# Tuning a minibinder against the BARD1 BRCT domain

The target is the BRCT domain of mouse BRCA1-associated RING domain protein 1 (BARD1).

Target sequence: LLPKLFDGCYFFLGGNFKHHPRDDLLKLIAAAGGKVLSRKPKPDSDVTQTINTVAYHAKPESDQRFCTQYIVYEDLFNCHPERVRQGKVWMAPSTWLISCIMAFELLPLDS

Starting binder sequence: GMSEEEEEEEYAAIMDELSNMFKLFKSEEDREEFREFLRENAGKDPETIWRNFIDFLADLLERR

The two are predicted to dock like this:
């Protein structure tokens, strides 16, 4: 049996979700074997640093292999974050989450 | 409630999003399943299409 797509990955869904409803994203994360964080992960917090999982489906050379926590946002009006990653924490649009599911792959966030 | 204009805009947006996703599937089998999904859901209201799409994806994930 292969690990699920999001095995080792943690997600926080904050903010407004109009086109991609929050409950639907939560359903997909659960079906994909991911974990949901109840609080927004802060890069330097003890809680964030305690999570030391390996993302099984991340490419071996990718920072996504060991930096496994994602803050998911809905990209409305091209409001992109200034930093895509800070420490173990990524900022990822909800479209990235859906695209990963369809490709069955942890798609790169830095390009 | 949602106006007719708002519903038409939402339908166009969801169909555009779903149509652009064909190239993300790596398996021809999954692409064929997704094509049938789109055919079966054409003309339905946006909330129904989205709900069925989420169910389609969840089913794919659970089979893997």
């Amino acid at each position: 049996l292969l690990p699920k797509l999001f095995d080792g990955c943690y997600f926080f869904l904050g903010g407004n979700f109009k086109h991609h409803p929050r409950d639907d994203l939560l359903k997909l994360i659960a079906a994909a074997g991911g974990k949901v964080l109840s609080r927004k992960p802060k890069p330097d917090s003890d809680v964030t640093q305690t999570i030391n999982t390996v993302a099984y489906h991340a490419k071996p050379e990718s920072d996504q292999r060991f930096c496994t926590q994602y803050i998911v946002y809905e990209d409305l009006f091209n409001c992109h974050p200034e930093r895509v990653r800070q420490g173990k924490v990524w900022m990822a649009p909800s479209t990235w989450l859906i695209s990963c599911i369809m490709a069955f792959e942890l798609l790169p966030l830095d390009s | 409630g949602m106006s007719e204009e708002e519903e038409e805009e939402e339908y166009a947006a969801i169909m555009d999003e779903l149509s652009n996703m064909f190239k993300l599937f790596k398996s021809e089998e999954d692409r064929e399943e997704f094509r049938e999904f789109l055919r079966e859901n054409a003309g339905k209201d946006p909330e129904t299409i989205w709900r069925n799409f989420i169910d389609f994806l969840a089913d794919l994930l659970e089979r893997r």

All structures and binding effects here are predictions from computed models of the interface, not measurements.

## 1. A58→L

The predicted effect of A58→L on binding is a gain over the starting design. On the binder's third helix, the small alanine only grazes target K27, L28 and A31, whereas leucine rests against K27 and L28. A larger nonpolar side chain probably suits this patch, where a lysine's hydrocarbon stem lies beside a leucine.

The gain comes even though some other contacts disappear, including a salt bridge from binder D55 to target K27, and binder R51 now sits near that lysine's like charge. This variant becomes the template, the design on which further substitutions are made and judged.

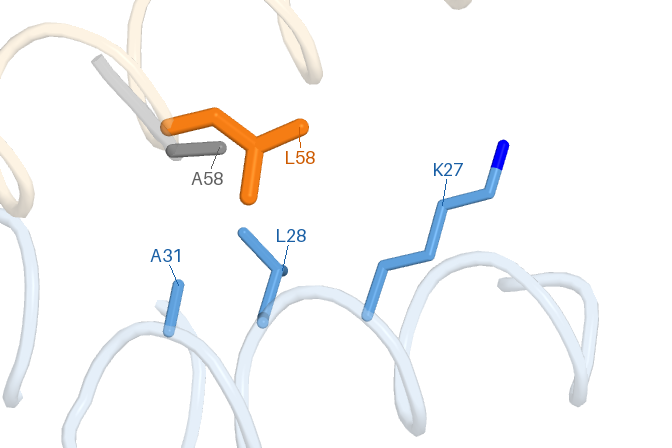
A58→L beside target K27, L28 and A31, with the old side chain in gray, the new one in orange and target residues in blue. Dashes in these pictures mark polar contacts in a single prediction; the discussion ignores those that don't recur across predictions.

## 2. L58→T

The L58→T form of the binder is predicted to grip the target less tightly. Threonine is short and partly polar, and like the original alanine it only brushes target K27, L28 and A31. The salt bridge from binder D55 to target K27 returns, which suggests that nonpolar bulk at position 58 is worth more than this charge pair. The template keeps L58.

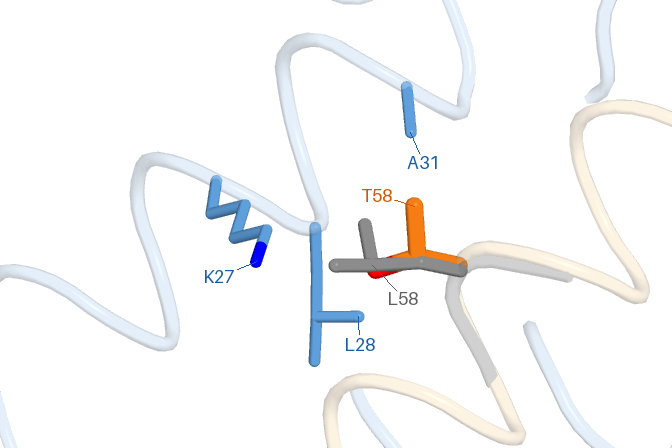
L58→T with target K27, L28 and A31.

## 3. I54→Y

I54→Y in the binder is expected to lower affinity for the target. The isoleucine, a helical turn before position 58, lies against target D24 and L28. Tyrosine keeps both and reaches target P21, but binder W50 loses its own contact with P21 and its hydrogen bond to D24. The ring seems to gain surface at its neighbor's expense, and I54 stays.

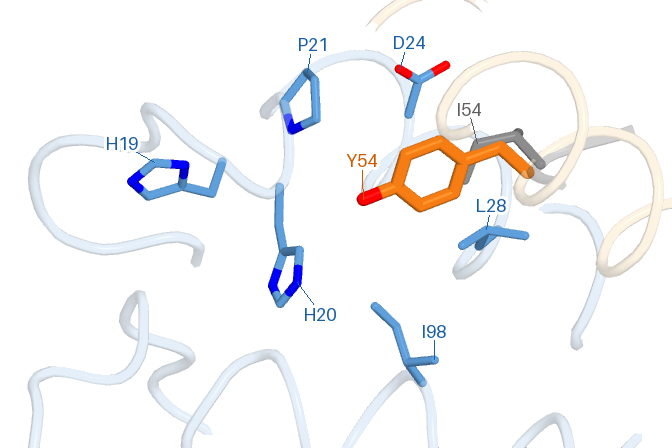
I54→Y among target H20, P21, D24 and L28.

## 4. W50→T

For W50→T, the binding prediction is a loss. This third-helix tryptophan lies against H20 and P21 in a target loop and hydrogen-bonds to target D24. Its indole can do both jobs because it combines a broad flat face with an NH donor. The much smaller threonine holds no lasting contact with the target, and the hydrogen bond from binder E17 to target H20 also goes. The template retains W50.

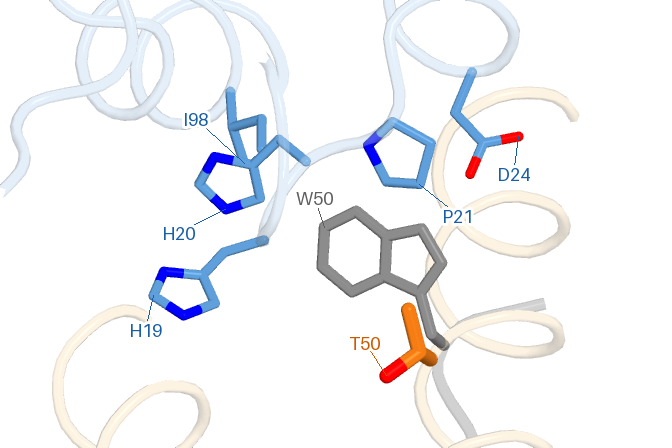
W50→T facing target H19, H20, P21 and D24.

## 5. L58→F

With L58→F, the binder is predicted to hold the target about as tightly as the template does. Phenylalanine covers target K27 and L28, as leucine does, and extends to A31. Elsewhere, binder L24 and L60 pick up target A103 and M102, respectively. The added contacts bring no clear benefit, perhaps because leucine already supplies enough nonpolar bulk. L58 remains.

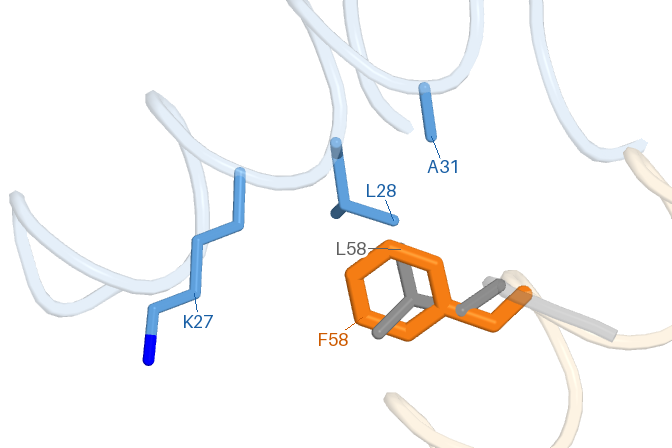
L58→F alongside target K27, L28 and A31.

## 6. I54→H

I54→H is expected to weaken binding. Histidine sits against target H20 and D24 and hydrogen-bonds to both, but gives up isoleucine's contact with target L28. Meanwhile, binder E17 loses its bond to H20, and binder W50 loses its bond to D24 and its contact with target P21. The new hydrogen bonds therefore replace existing ones. As with tyrosine, a ring here appears to unsettle W50, and the template keeps I54.

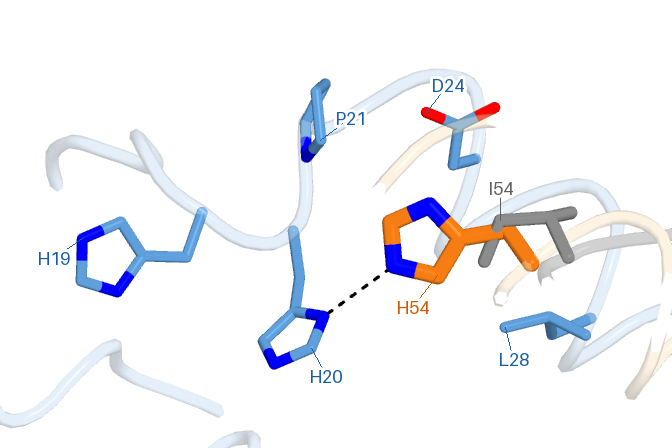
I54→H near target H20, P21, D24 and L28.

## 7. R51→Q

The computed verdict on R51→Q is essentially no change in binding. On the third helix, arginine forms a salt bridge with target D24 but also lies near the positive charge of target K27. Neutral glutamine hydrogen-bonds to D24 and avoids the repulsion. Giving up an attraction and a repulsion together plausibly evens out, and R51 stays in the template.

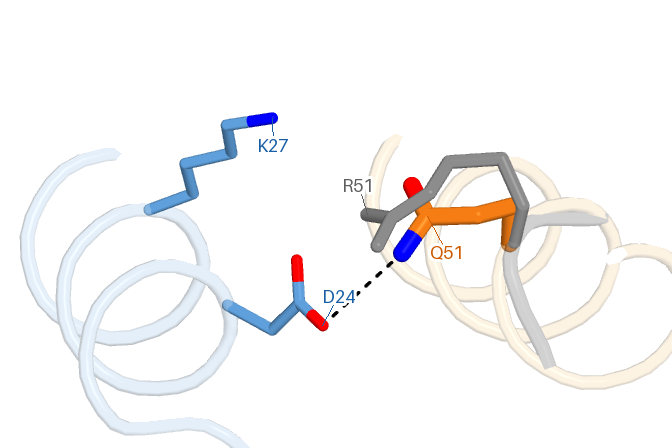
R51→Q with target D24 and K27.

## 8. K26→F

The K26→F binder is modelled as gripping the target less firmly. From the loop after the binder's first helix, lysine makes a salt bridge with target E105. Phenylalanine cannot pair with that carboxylate and instead leans on target A103. A small nonpolar contact is apparently poor compensation for the charge pair, so K26 is retained.

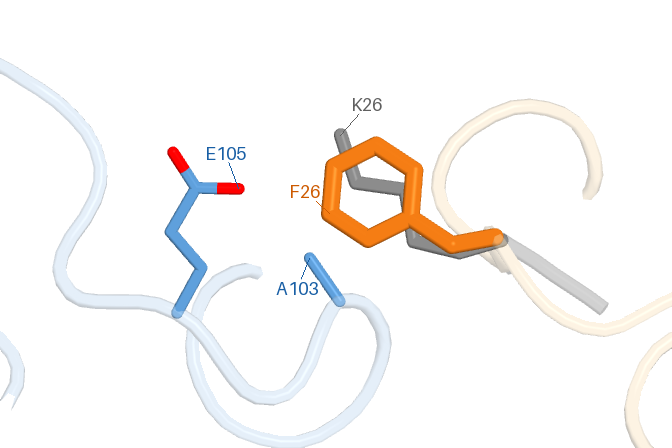
K26→F beside target A103 and E105.

## 9. F34→L

F34→L is expected to reduce affinity. The phenylalanine projects from the binder's second helix onto target M102, and leucine touches the same residue, so the contacts alone do not explain the loss. An aromatic ring may pair better with methionine's polarizable sulfur, or it may better support the binder's own fold. The template keeps F34.

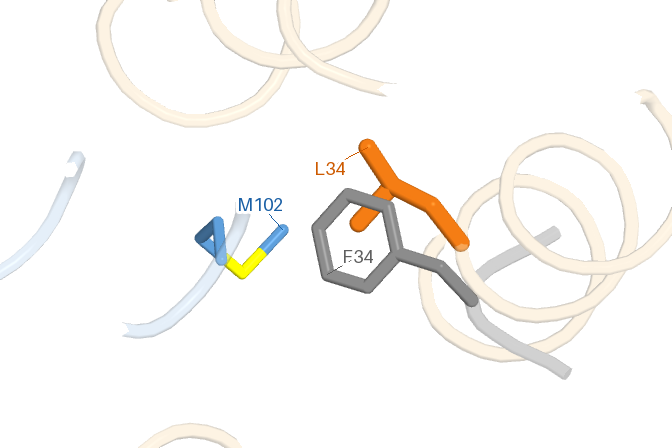
F34→L next to target M102.

## 10. F25→T

The binding prediction for F25→T is a gain. In the loop after the binder's first helix, phenylalanine presses on target M102, while threonine scarcely reaches it. The adjacent binder residue, L24, gains a contact with target A103. One possible reading is that removing the ring lets this part of the binder settle more comfortably around M102, which other side chains already cover. T25 joins L58 in the template.

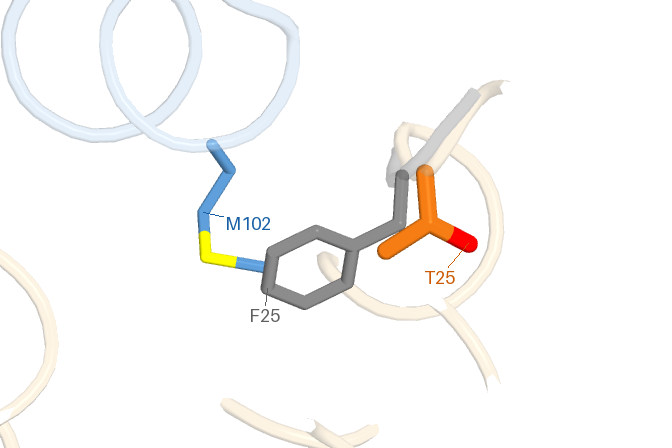
F25→T near target M102.

## 11. L61→F

The L61→F form is predicted to grip the target far less tightly. Near the end of the third helix, leucine nestles against target A31, A32 and I101. Phenylalanine keeps these partners and adds target L5 and F104, so missing contacts cannot account for the large loss. The rigid ring may be too bulky for a hollow that leucine fits well: touching more residues need not mean a better fit. L61 stays.

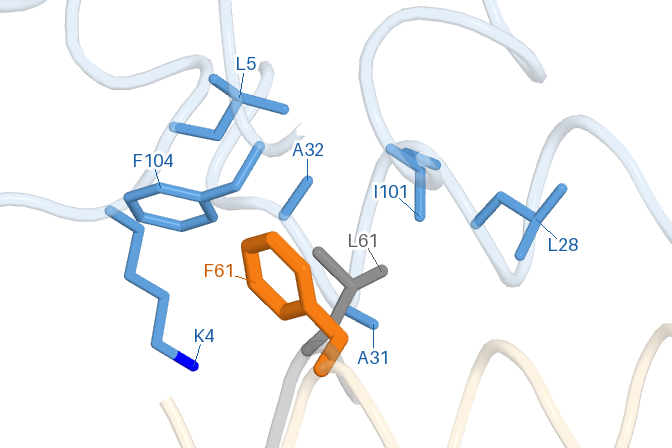
L61→F among target L5, A31, A32, I101 and F104.

## 12. F34→Q

F34→Q in the binder is expected to cost affinity. Polar glutamine makes only glancing contact with target M102, where the ring sat closely. The surroundings shift too: binder M21 leaves M102 and picks up target T95 and S99, binder F22 meets M102, and binder L24 loses target A103. Together with the leucine result, this suggests that position 34 favors a large aromatic side chain. F34 is kept.

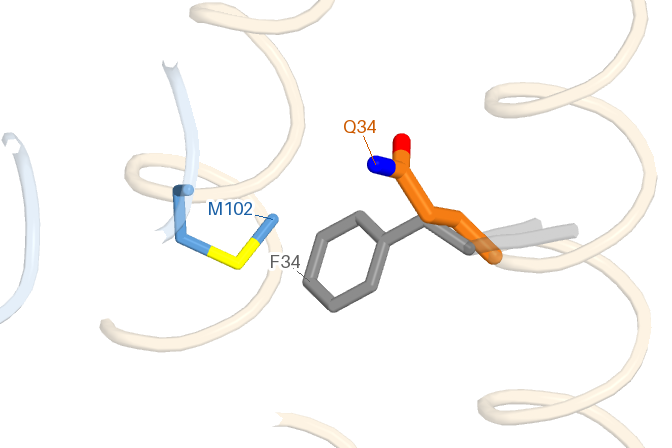
F34→Q facing target M102.

## 13. M21→Y + R64→Q

The computed result for M21→Y + R64→Q is a gain in binding. On the first helix, tyrosine preserves methionine's contacts with target I98 and M102 and adds S99. At the binder's C-terminus, glutamine lies against target F104 just as arginine did.

A ring spreading across the target helix is an appealing explanation, but the substitutions arrive together, so neither can be given the credit. Both enter the template, alongside T25 and L58.

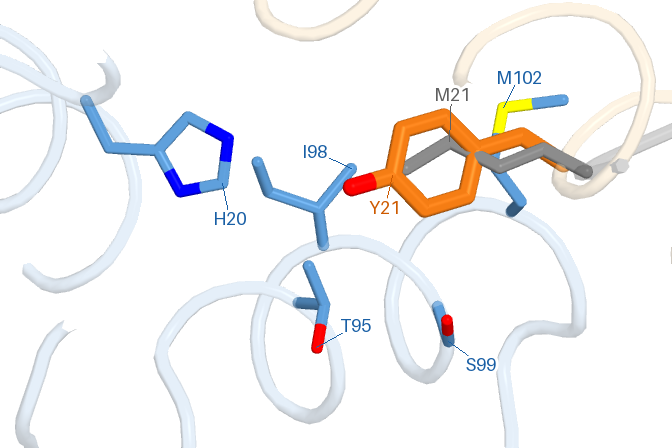
M21→Y with target I98, S99 and M102.

## 14. L58→I

The L58→I form is predicted to grip about as tightly as the template. Isoleucine only skims target K27 and L28, where leucine makes fuller contact, while binder I54 regains a contact with L28. Leucine, phenylalanine and isoleucine thus fare similarly here, and alanine and threonine less well. Size and nonpolar character seem to matter more than exact shape. L58 is carried forward.

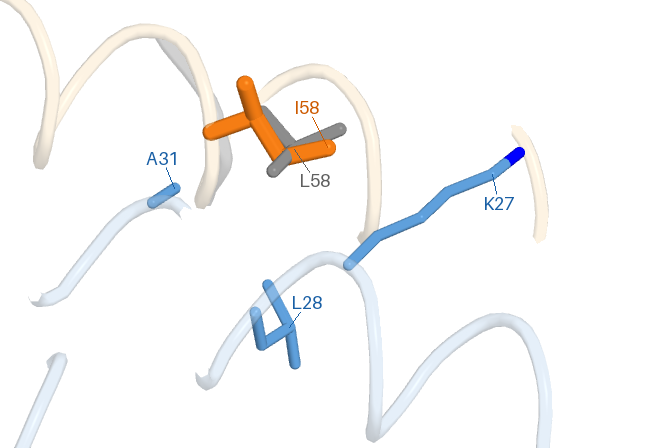
L58→I beside target K27, L28 and A31.

## 15. K26→R

K26→R is expected to leave affinity largely intact. Arginine maintains the binder loop's salt bridge with target E105 and also rests on target A103. Phenylalanine reaches A103 too, yet fares worse without the bridge, so the positive charge looks like the useful feature. With no clear advantage to arginine, the template keeps K26.

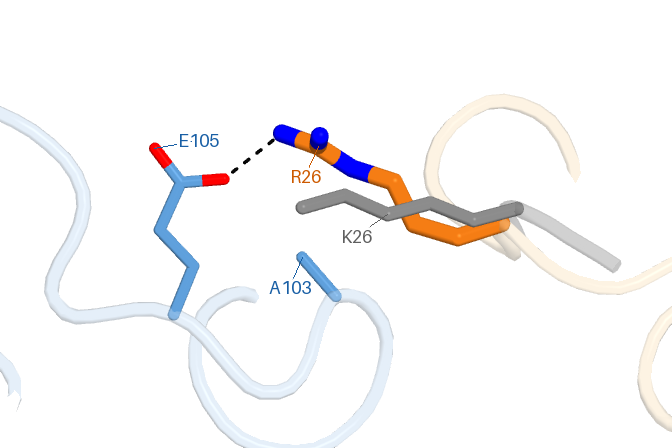
K26→R alongside target A103 and E105.

## 16. Y21→Q

For Y21→Q, the predicted change in binding is a loss. Glutamine meets the same target residues as tyrosine, I98, S99 and M102, and even adds a hydrogen bond to S99. Farther away, binder L58 loses contact with target K27. Taking an amide out of water to lie on a largely nonpolar patch may cost more than the hydrogen bond repays. Y21 stays, although this comparison does not show whether tyrosine alone beats methionine.

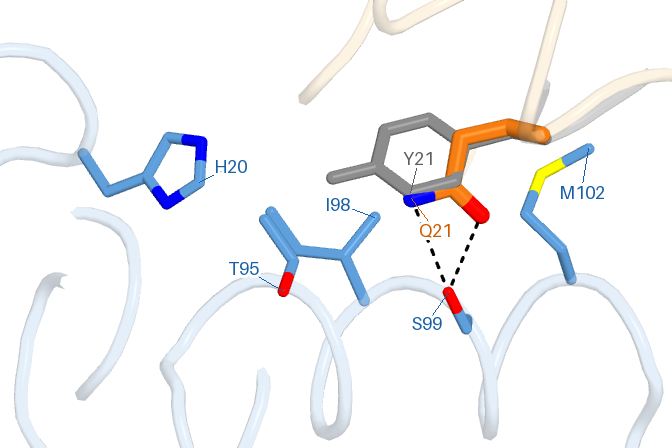
Y21→Q near target I98, S99 and M102.

## 17. R51→Q + I54→K

R51→Q + I54→K is expected to leave affinity about where it was. The salt bridge to target D24, and the nearby repulsion from target K27, pass from binder position 51 to 54, while Q51 hydrogen-bonds to D24. Lysine keeps isoleucine's contact with D24 and also lies along target L28.

Binder W50 retains its hydrogen bond and gains contacts with target D24 and I98, and binder L24 reaches target L107. A flexible chain may fit beside W50 where rings do not, though lysine is seen only together with Q51. The template is unchanged.

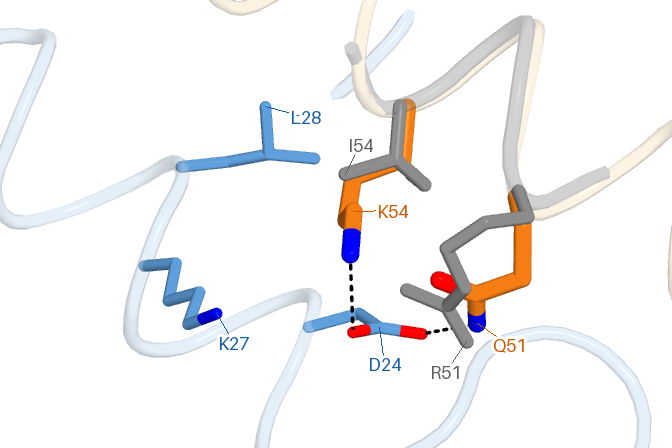
R51→Q + I54→K with target D24, K27 and L28.

## The final design and what the target favors

The best design overall is variant 13, which carries M21→Y + F25→T + A58→L + R64→Q. It is predicted to bind far better than the starting design, and its interface is modelled with confidence.

Final binder sequence: GMSEEEEEEEYAAIMDELSNYFKLTKSEEDREEFREFLRENAGKDPETIWRNFIDFLLDLLERQ

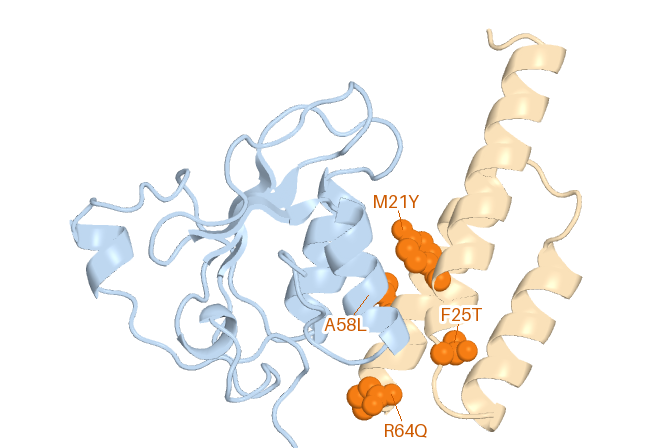
The whole final complex, with the target in pale blue, the binder in pale orange and the side chains that differ from the start as orange spheres.

The predictions favor a binder that covers the target's helical surface around I98 and M102 with aromatic and other nonpolar side chains. Binder Y21, L24, F34, F53 and L57 do this job. Glutamine is a poorer choice at 21 and 34, as is leucine at 34. Position 25, however, does better with a small threonine than with another ring.

Along target K27, L28, A31 and A32, the models favor a sizeable hydrophobic residue at binder position 58, with some freedom of shape. At 61 they strongly prefer leucine to phenylalanine.

The polar contacts to preserve are those of binder W50, which bonds to target D24 while covering H20 and P21, and of a lysine or arginine at binder position 26, opposite target E105. Position 51 accepts arginine or glutamine. Position 54 suits isoleucine, or lysine when paired with Q51. The predictions argue against shrinking W50, placing tyrosine or histidine beside it at 54, or trading the charge at 26 for a nonpolar contact.